The target is a transcriptional repressor from Actinomycetota, or possibly one domain of it.

Target sequence: MPTSDQPSTLAVGPSTAAAVLPAMAARDLRLTRHRSAILAVLDGADRPLTTDEIVERSGVPTSTAYRNLAELVDAGVVARVAAAGGDRHELAEPYSASRHHHHLVCVDCGVVTDFEPSRELERLIDREVAALLADHGFEPTEHLFDVRGRCRDCQTR

Starting minibinder sequence: DLLDLFDSEEDLLFLLYLLENFEDYFLDDDDDDGGGGGYSSNADAREYRAYFRRLAEKARRRLERFRRRRRR

Predicted structure:
């Protein structure tokens, strides 16, 4: 049971709050009750969520959720994943407990799931990304590795 | 570790300032649509304050390592 009997008092945990604080402050975004609830839902999720799922879990009004998600994406706190049936959202990579967000995206139904490649593949990717400054004069800040395909359910249609 | 996100003296100083002044940034009662529910600011503030105090102490230690390296 939560420490409050009020289901609308959802709040992001202090570790995630501390992690996002500088990015939000840089954009003059305060961690309002609605933004805190949205971030708490995303922090607890095991996959990127549609806006409807976020509204349902957070209790934030729909129009407020759309507006706040857009602001949080612009601030780099939330990442948007394009998929069939509408965008999904998750905490951006620096703020997620899963440090690297790699996705399997179904091109038919839009389901998005997280996956973790082997440690060896991650090391290779990190090495190649780190070389971009020397090789191309490009300073990397993040990388994305998503695989597009067909989920099990869509393969059997 | 969370502090691994902050790899410069300037980033750590900014984080430390925000942790010490977090109530200006986190527990604002103004919402986008004015719908203030029963946001339990006292309970949340105590938990955040305790965690942020410990994190700030870690950040100060890491900052001191940067300053020692600069003085060499």
């Amino acid at each position: 049971m939560p420490t409050s009997d009020q289901p609308s008092t959802l709040a992001v945990g202090p570790s995630t709050a501390a992690a996002v604080l500088p990015a939000m402050a840089a954009r003059d975004l305060r961690l309002t009750r609605h933004r805190s609830a949205i971030l708490a839902v995303l922090d607890g999720a095991d996959r990127p969520l549609t806006t409807d799922e976020i509204v349902e879990r957070s209790g934030v009004p729909t129009s407020t959720a759309y507006r706040n998600l857009a602001e949080l994406v612009d601030a780099g706190v939330v990442a948007r994943v394009a998929a069939a049936g509408g965008d999904r959202h998750e905490l951006a990579e620096p703020y997620s407990a899963s440090r690297h967000h790699h996705h399997l995206v179904c091109v038919d139904c839009g389901v998005v799931t997280d996956f973790e490649p082997s440690r060896e593949l991650e090391r290779l990717i990190d090495r190649e990304v780190a070389a971009l400054l020397a090789d191309h004069g490009f300073e990397p800040t993040e990388h994305l590795f998503d695989v597009r395909g067909r989920c099990r359910d869509c393969q059997t249609r | 570790d969370l502090l691994d996100l902050f790899d410069s003296e300037e980033d750590l100083l900014f984080l430390l300032y925000l942790l010490e002044n977090f109530e200006d940034y986190f527990l604002d009662d103004d919402d986008d649509d004015g719908g203030g529910g029963g946001y339990s600011s006292n309970a949340d503030a105590r938990e955040y304050r305790a965690y942020f105090r410990r994190l700030a102490e870690k950040a100060r230690r890491r900052l001191e390592r940067f300053r020692r390296r600069r003085r060499r």

All structures and binding effects described here are inferred by computation, not observed in experiments.

The first mutant has threonine in place of the binder's Asp44, and the predicted change in binding is essentially none. Both side chains, on the binder's second helix, only graze target Ala11, so the lost charge has no evident partner. The starting design remains the parent, the best design so far and the basis for the next substitution.

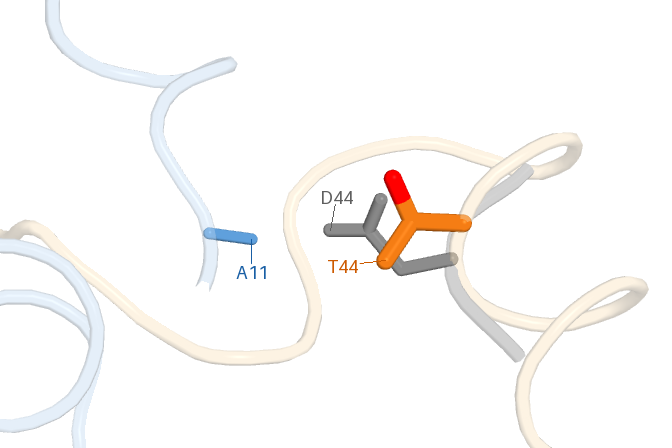
Threonine in place of Asp44 near target Ala11, with the old side chain gray, the new one orange and target residues blue. Throughout, dashed lines are the polar contacts of just the one model drawn; some don't hold up in repeat predictions, and the text doesn't count them.

Valine in place of Leu2 is, as modelled, a gain for binding. In the binder's N-terminal loop, leucine rests against Ser15 and Ala19 of a target helix. Valine keeps both contacts and adds Ala18, while binder Leu5 comes to rest on Ala19. The shorter side chain probably lets the loop settle closer to these small residues. This mutant becomes the parent.

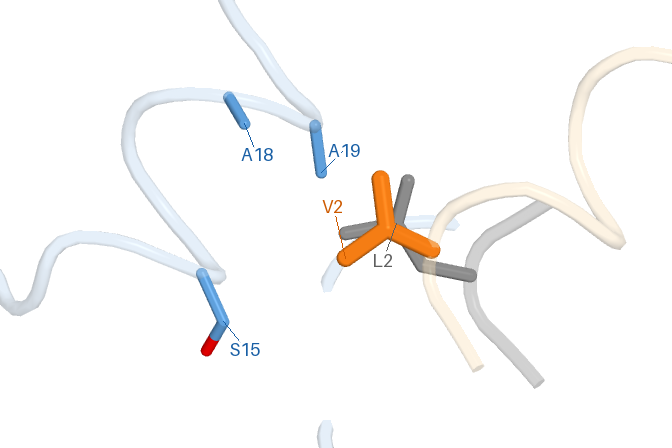
Valine in place of Leu2, with target Ser15, Ala18 and Ala19.

Tyrosine in place of Leu5 is predicted to be strongly unfavorable for binding. Leucine, in the same loop, lies against target Ala19 and Pro94. Tyrosine retains both and adds a hydrogen bond to the Pro94 backbone, so the contacts alone do not explain the loss. The rigid ring may be awkward to accommodate. Leu5 stays.

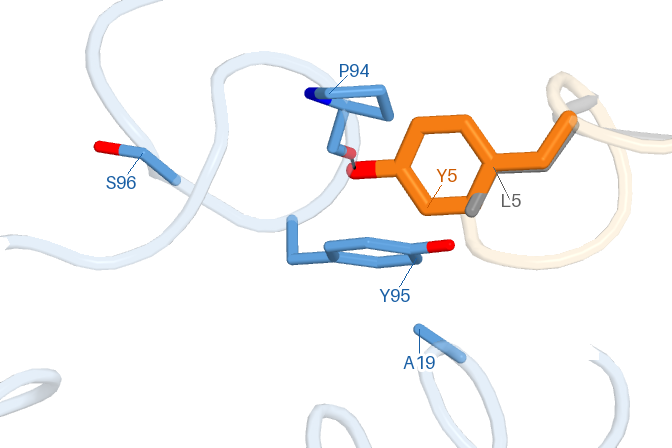
Tyrosine in place of Leu5, with target Ala19, Pro94, Tyr95 and Ser96.

With glutamate in place of Asp30, computed binding is about the same. Neither residue, in the binder's acidic loop, holds a lasting contact with the target. The substitution preserves the charge and merely lengthens the side chain, and it is not kept.

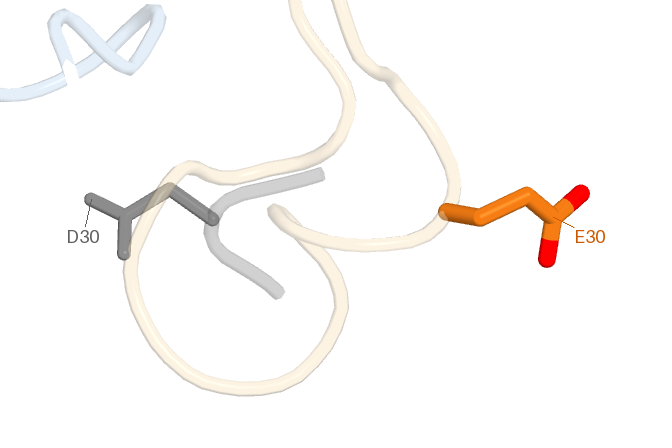
Glutamate in place of Asp30, with the parent superimposed on the mutant and no target residue near enough to draw.

Phenylalanine in place of Leu55 amounts to a large loss for predicted binding. Leucine, on the second helix, only brushes target Ala18, yet the mutant has no reliably placed complex. The ring may crowd the interface or disturb the binder's own packing, but there are no trustworthy contacts to decide between these explanations. Leu55 is retained.

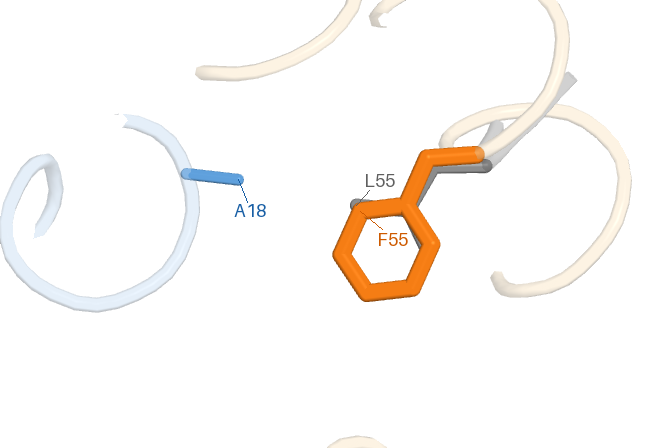
Phenylalanine in place of Leu55 near target Ala18, with the mutant superimposed on the parent's pose.

Tryptophan in place of Leu15 is expected to be unfavorable for binding. Leucine, on the binder's first helix, sits against target Pro22. Tryptophan keeps that contact and hydrogen-bonds to the backbone of target Ala18, and binder Phe26 gains a contact with target Met24. A backbone hydrogen bond to target Leu31 passes from binder Tyr25 to Phe26, however, and binder Val2 leaves Ser15 and Ala18. The bulky indole appears to shift the binder at the expense of its N-terminal packing. The parent stands.

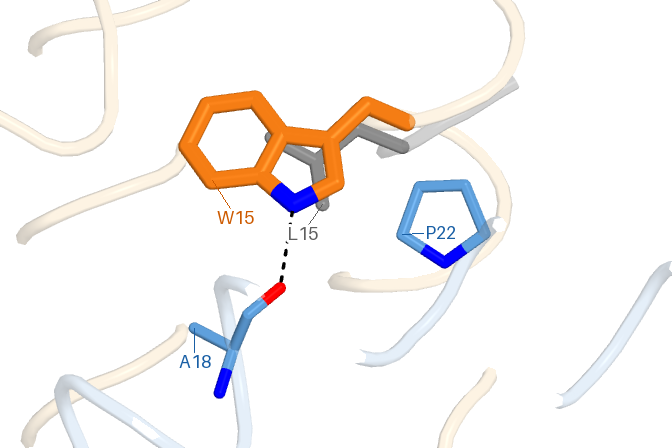
Tryptophan in place of Leu15, with target Ala18 and Pro22.

For leucine in place of Phe6, the prediction is a decrease in binding. The phenyl ring lies on target Pro22, a common pairing of an aromatic face with a proline ring, whereas leucine finds no stable partner. Binder Val2 also loses target Ser15, and Leu5 loses Ala19, although Phe26 gains Met24. Phe6 seems to hold the whole N-terminal loop in position, and it is kept.

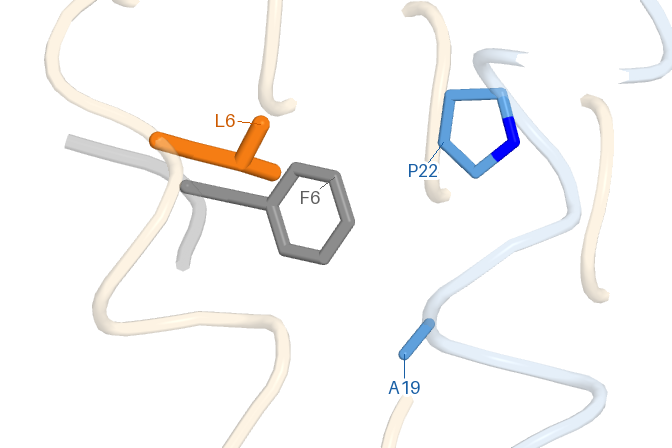
Leucine in place of Phe6, with target Ala19 and Pro22.

Aspartate in place of Tyr39 makes little difference to modelled binding. This loop tyrosine touches target Arg33 in the starting design, but has no persistent target contact in the current parent, and aspartate has none either. Even a drastic change in chemistry can pass unnoticed away from the interface. The parent is unchanged.

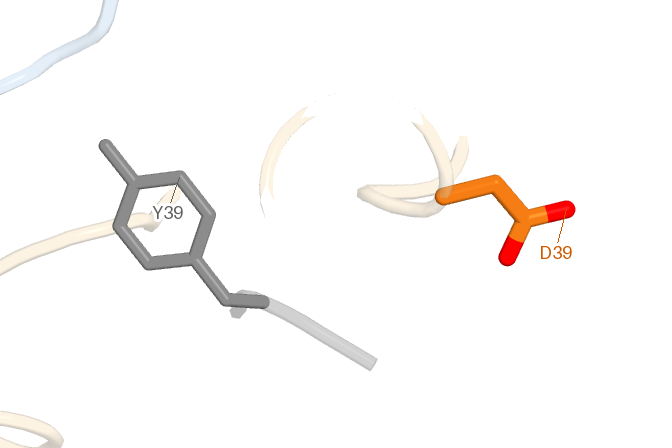
Aspartate in place of Tyr39, with the parent superimposed on the mutant and no target residue within drawing range.

Leucine in place of Phe52 is computed to be highly unfavorable for binding. From the second helix, phenylalanine presses against target Ala18, whose small side chain leaves room for a broad ring. With leucine, no dependable binding position emerges. Hydrophobicity alone is apparently insufficient here, and Phe52 remains.

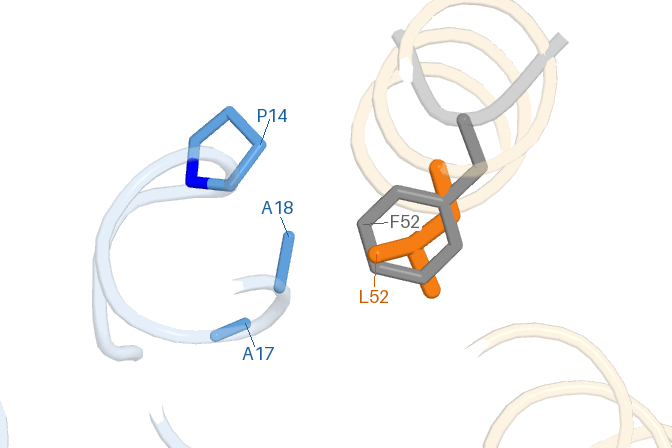
Leucine in place of Phe52, superimposed on the parent's pose, with target Pro14, Ala17 and Ala18.

With valine in place of Leu27, predicted binding increases. Both loop residues lie against target Arg30, but the backbone hydrogen bond at this position moves from target Arg33 to Leu31. Valine branches at the β-carbon and favors an extended backbone, which may help the binder's loop run alongside the target's. This mutant, carrying Val2 and Val27, becomes the parent.

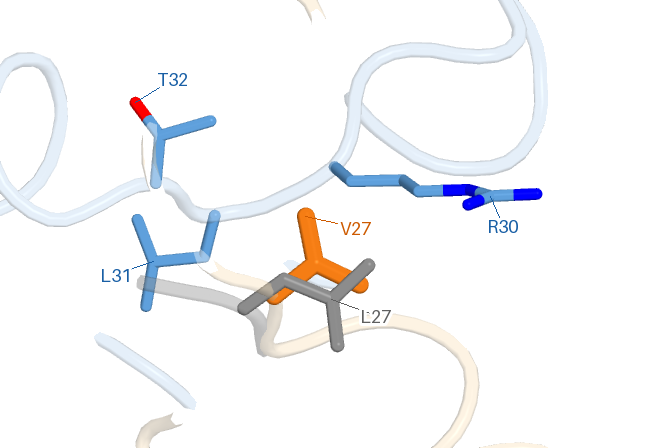
Valine in place of Leu27, with target Arg30, Leu31 and Thr32.

Glutamine in place of Leu15 is, by the prediction, a severe loss for binding. Leucine offers target Pro22 a nonpolar surface, while the glutamine mutant cannot be placed on the target with confidence. A polar amide is presumably costly to bury here. Together with the tryptophan result, this suggests a need for a hydrophobic side chain of moderate size, and Leu15 stays.

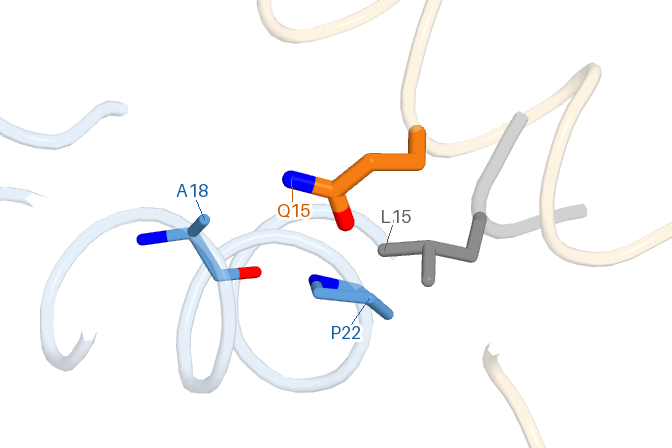
Glutamine in place of Leu15, with target Ala18 and Pro22.

Leucine in place of Val2, a return to the starting residue, is predicted to be unfavorable for binding. Leucine still meets target Ser15 and Ala19 but gives up Ala18, and binder Leu5 loses its contact with Ala19. The contacts gained with valine thus vanish on reversal, which supports the idea that the smaller residue fits more closely. Val2 is retained.

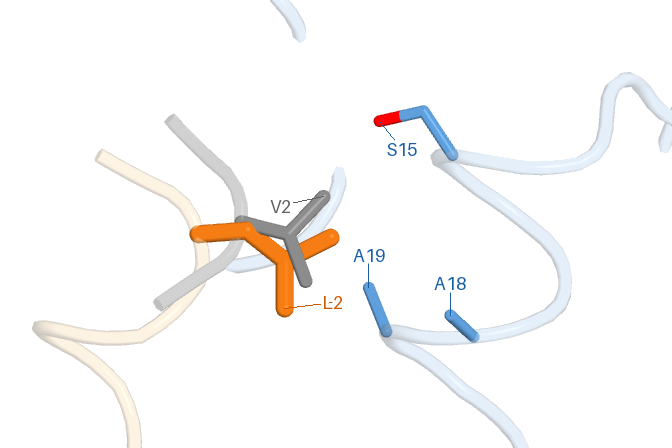
Leucine in place of Val2, with target Ser15, Ala18 and Ala19.

For alanine in place of Phe52, the computed change in binding is a steep decrease. A methyl group cannot replace the ring against target Ala18, and it makes no lasting contact. Binder Tyr51 moves onto Ala18 but evidently does not compensate. Since both leucine and alanine fall far short, the size or flat shape of the ring probably matters. The parent keeps Phe52.

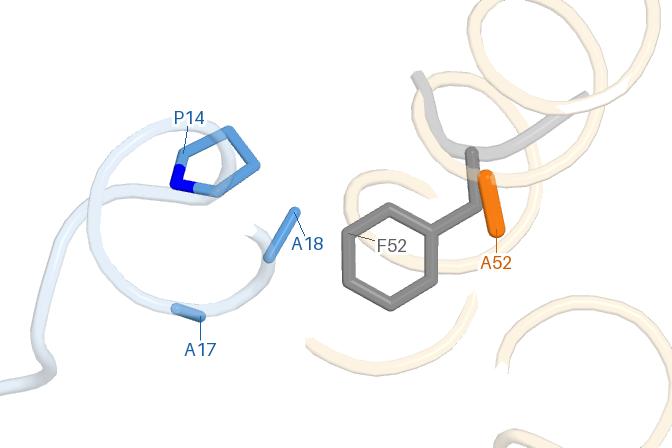
Alanine in place of Phe52, with target Pro14, Ala17 and Ala18.

Tryptophan in place of Leu5 comes out as a major loss for modelled binding. In this parent, leucine touches target Ala19, Pro94 and Tyr95, bridging two regions far apart in sequence. Tryptophan keeps only Pro94. Like tyrosine, it seems too large or too rigid for the space, and it is discarded.

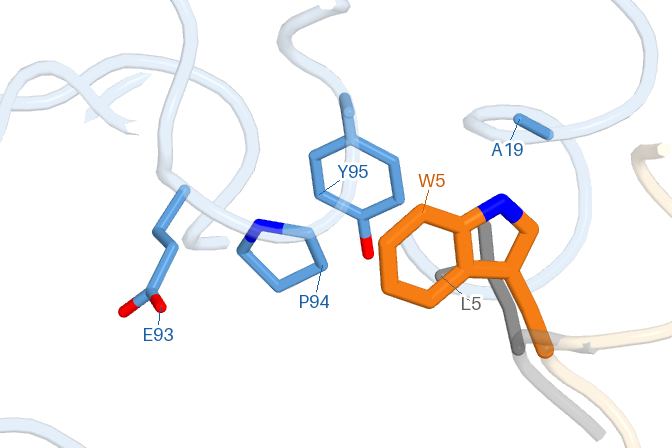
Tryptophan in place of Leu5, with target Ala19, Glu93, Pro94 and Tyr95.

Glutamine in place of Leu5 is expected to be unfavorable for binding. It trades leucine's packing against target Ala19, Pro94 and Tyr95 for a hydrogen bond to the Pro94 backbone. As with tyrosine, that bond brings no net benefit. The three replacements suggest that the site prefers a compact, nonpolar side chain, so Leu5 remains.

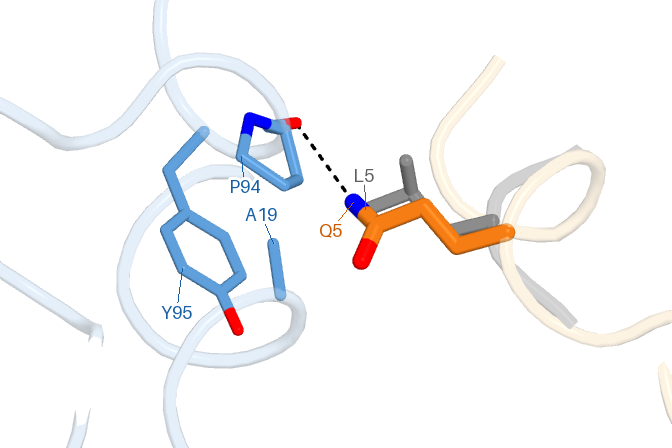
Glutamine in place of Leu5, with target Ala19, Pro94 and Tyr95.

With phenylalanine in place of Tyr51, predicted binding hardly changes. Either ring, on the second helix, covers target Pro14 and Ser15, so the hydroxyl appears dispensable. Elsewhere, the backbones of binder Val27 and Asp30 gain hydrogen bonds to target Arg33 and His34, respectively, without a clear advantage. The parent retains Tyr51.

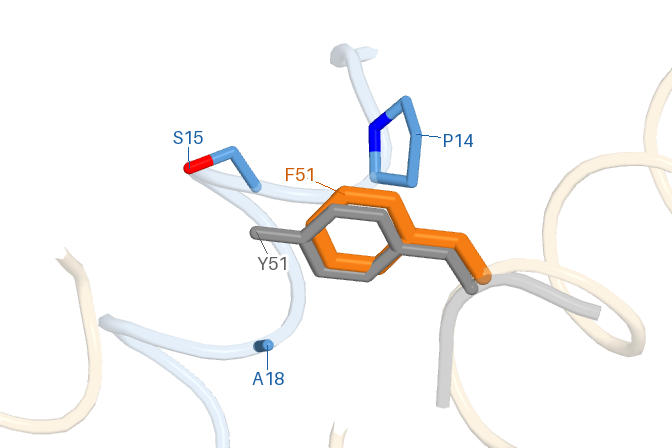
Phenylalanine in place of Tyr51, with target Pro14, Ser15 and Ala18.

Isoleucine in place of Phe26 registers as a gain for computed binding. Phenylalanine, in the loop after the binder's first helix, touches target Ala17, Leu21 and Leu31, and isoleucine keeps only the two leucines. Farther along, however, binder Asp29 forms a backbone hydrogen bond with target Arg33, while Asp30 forms a salt bridge with Arg33 and leans on His34. A second β-branched residue beside Val27 may align the acidic loop with this basic stretch of the target. This mutant becomes the parent.

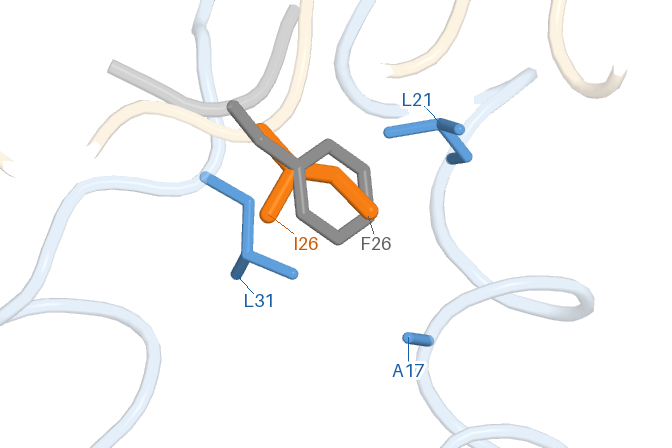
Isoleucine in place of Phe26, with target Ala17, Leu21 and Leu31.

Leucine in place of Asp44 is predicted to be neutral for binding. Aspartate skims target Ala11, and leucine only skims Ala11 and Ser36. Binder Asp31 loses its salt bridge to target Arg67, and binder Glu47 leaves Pro14, at no clear cost. As with threonine, the position seems too peripheral to matter much, and Asp44 stays.

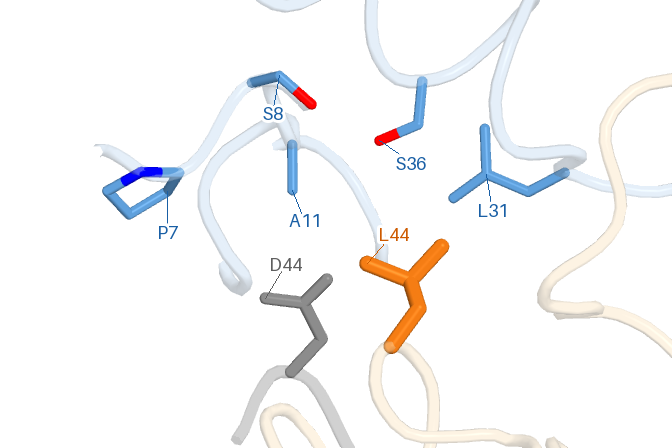
Leucine in place of Asp44, with target Pro7, Ser8, Ala11, Leu31 and Ser36.

For phenylalanine in place of Tyr39, the modelled change in binding is negligible. Tyrosine makes only glancing contact with target Arg33 in this parent, and phenylalanine makes no sustained contact, although binder Asp28 now lies against Arg33. This agrees with the tolerance of aspartate at the same position. The substitution is not carried forward.

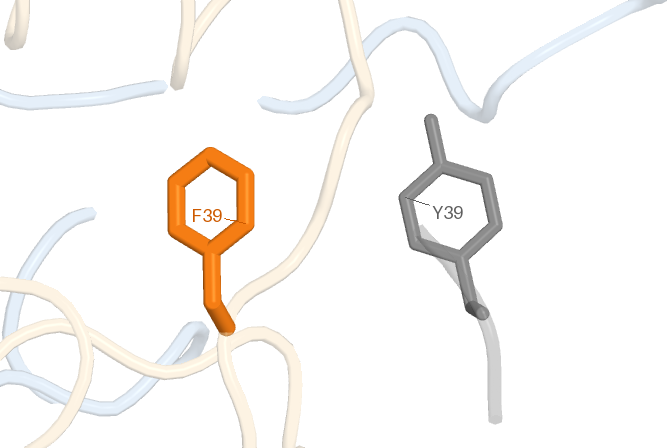
Phenylalanine in place of Tyr39, with the parent superimposed on the mutant and no target residue close enough to show.

The best design overall has valine in place of Leu2, isoleucine in place of Phe26 and valine in place of Leu27. It is predicted to bind far better than the starting design, and its interface is modelled with confidence.

Final sequence: DVLDLFDSEEDLLFLLYLLENFEDYIVDDDDDDGGGGGYSSNADAREYRAYFRRLAEKARRRLERFRRRRRR

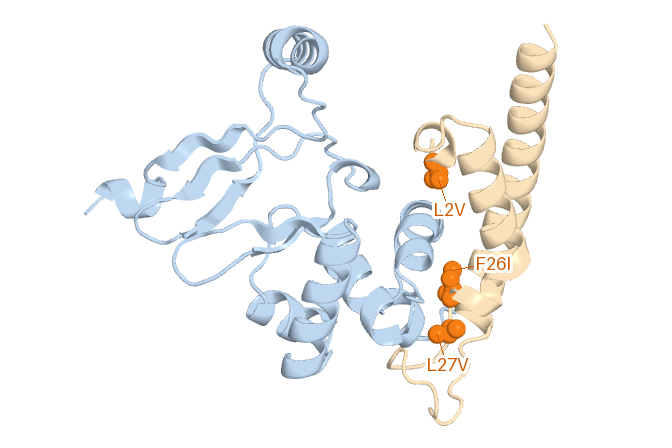
The whole final complex, with the target pale blue, the binder pale orange and the side chains that differ from the start as orange spheres.

Against this target, the predictions favor closely fitted nonpolar packing along the helical surface from Pro14 to Ala25. The binder is best served by a small branched residue at position 2, by leucine at position 5 between target Ala19, Pro94 and Tyr95, and by leucine at position 15 against Pro22. Aromatic rings are preferred at position 6, on target Pro22, and at position 52, on Pro14 and Ala18, while either tyrosine or phenylalanine serves at position 51. Binder Phe14, Leu18, Tyr25 and Tyr48 also line this surface, though their individual contributions are untested.

Along the target's Arg30 to Arg35 segment, the predictions favor β-branched residues at binder positions 26 and 27. These lead into a run of aspartates that pair with target Arg30, Arg33, Arg35 and Arg67, with backbone hydrogen bonds tying the two loops together. Binder positions 39 and 44 appear tolerant. The substitutions to avoid, by these predictions, are the bulky aromatics tried at positions 5, 15 and 55, polar side chains at 5 and 15, and removal of the rings at 6 and 52, since even an added hydrogen bond does not seem to make up for a poorer fit.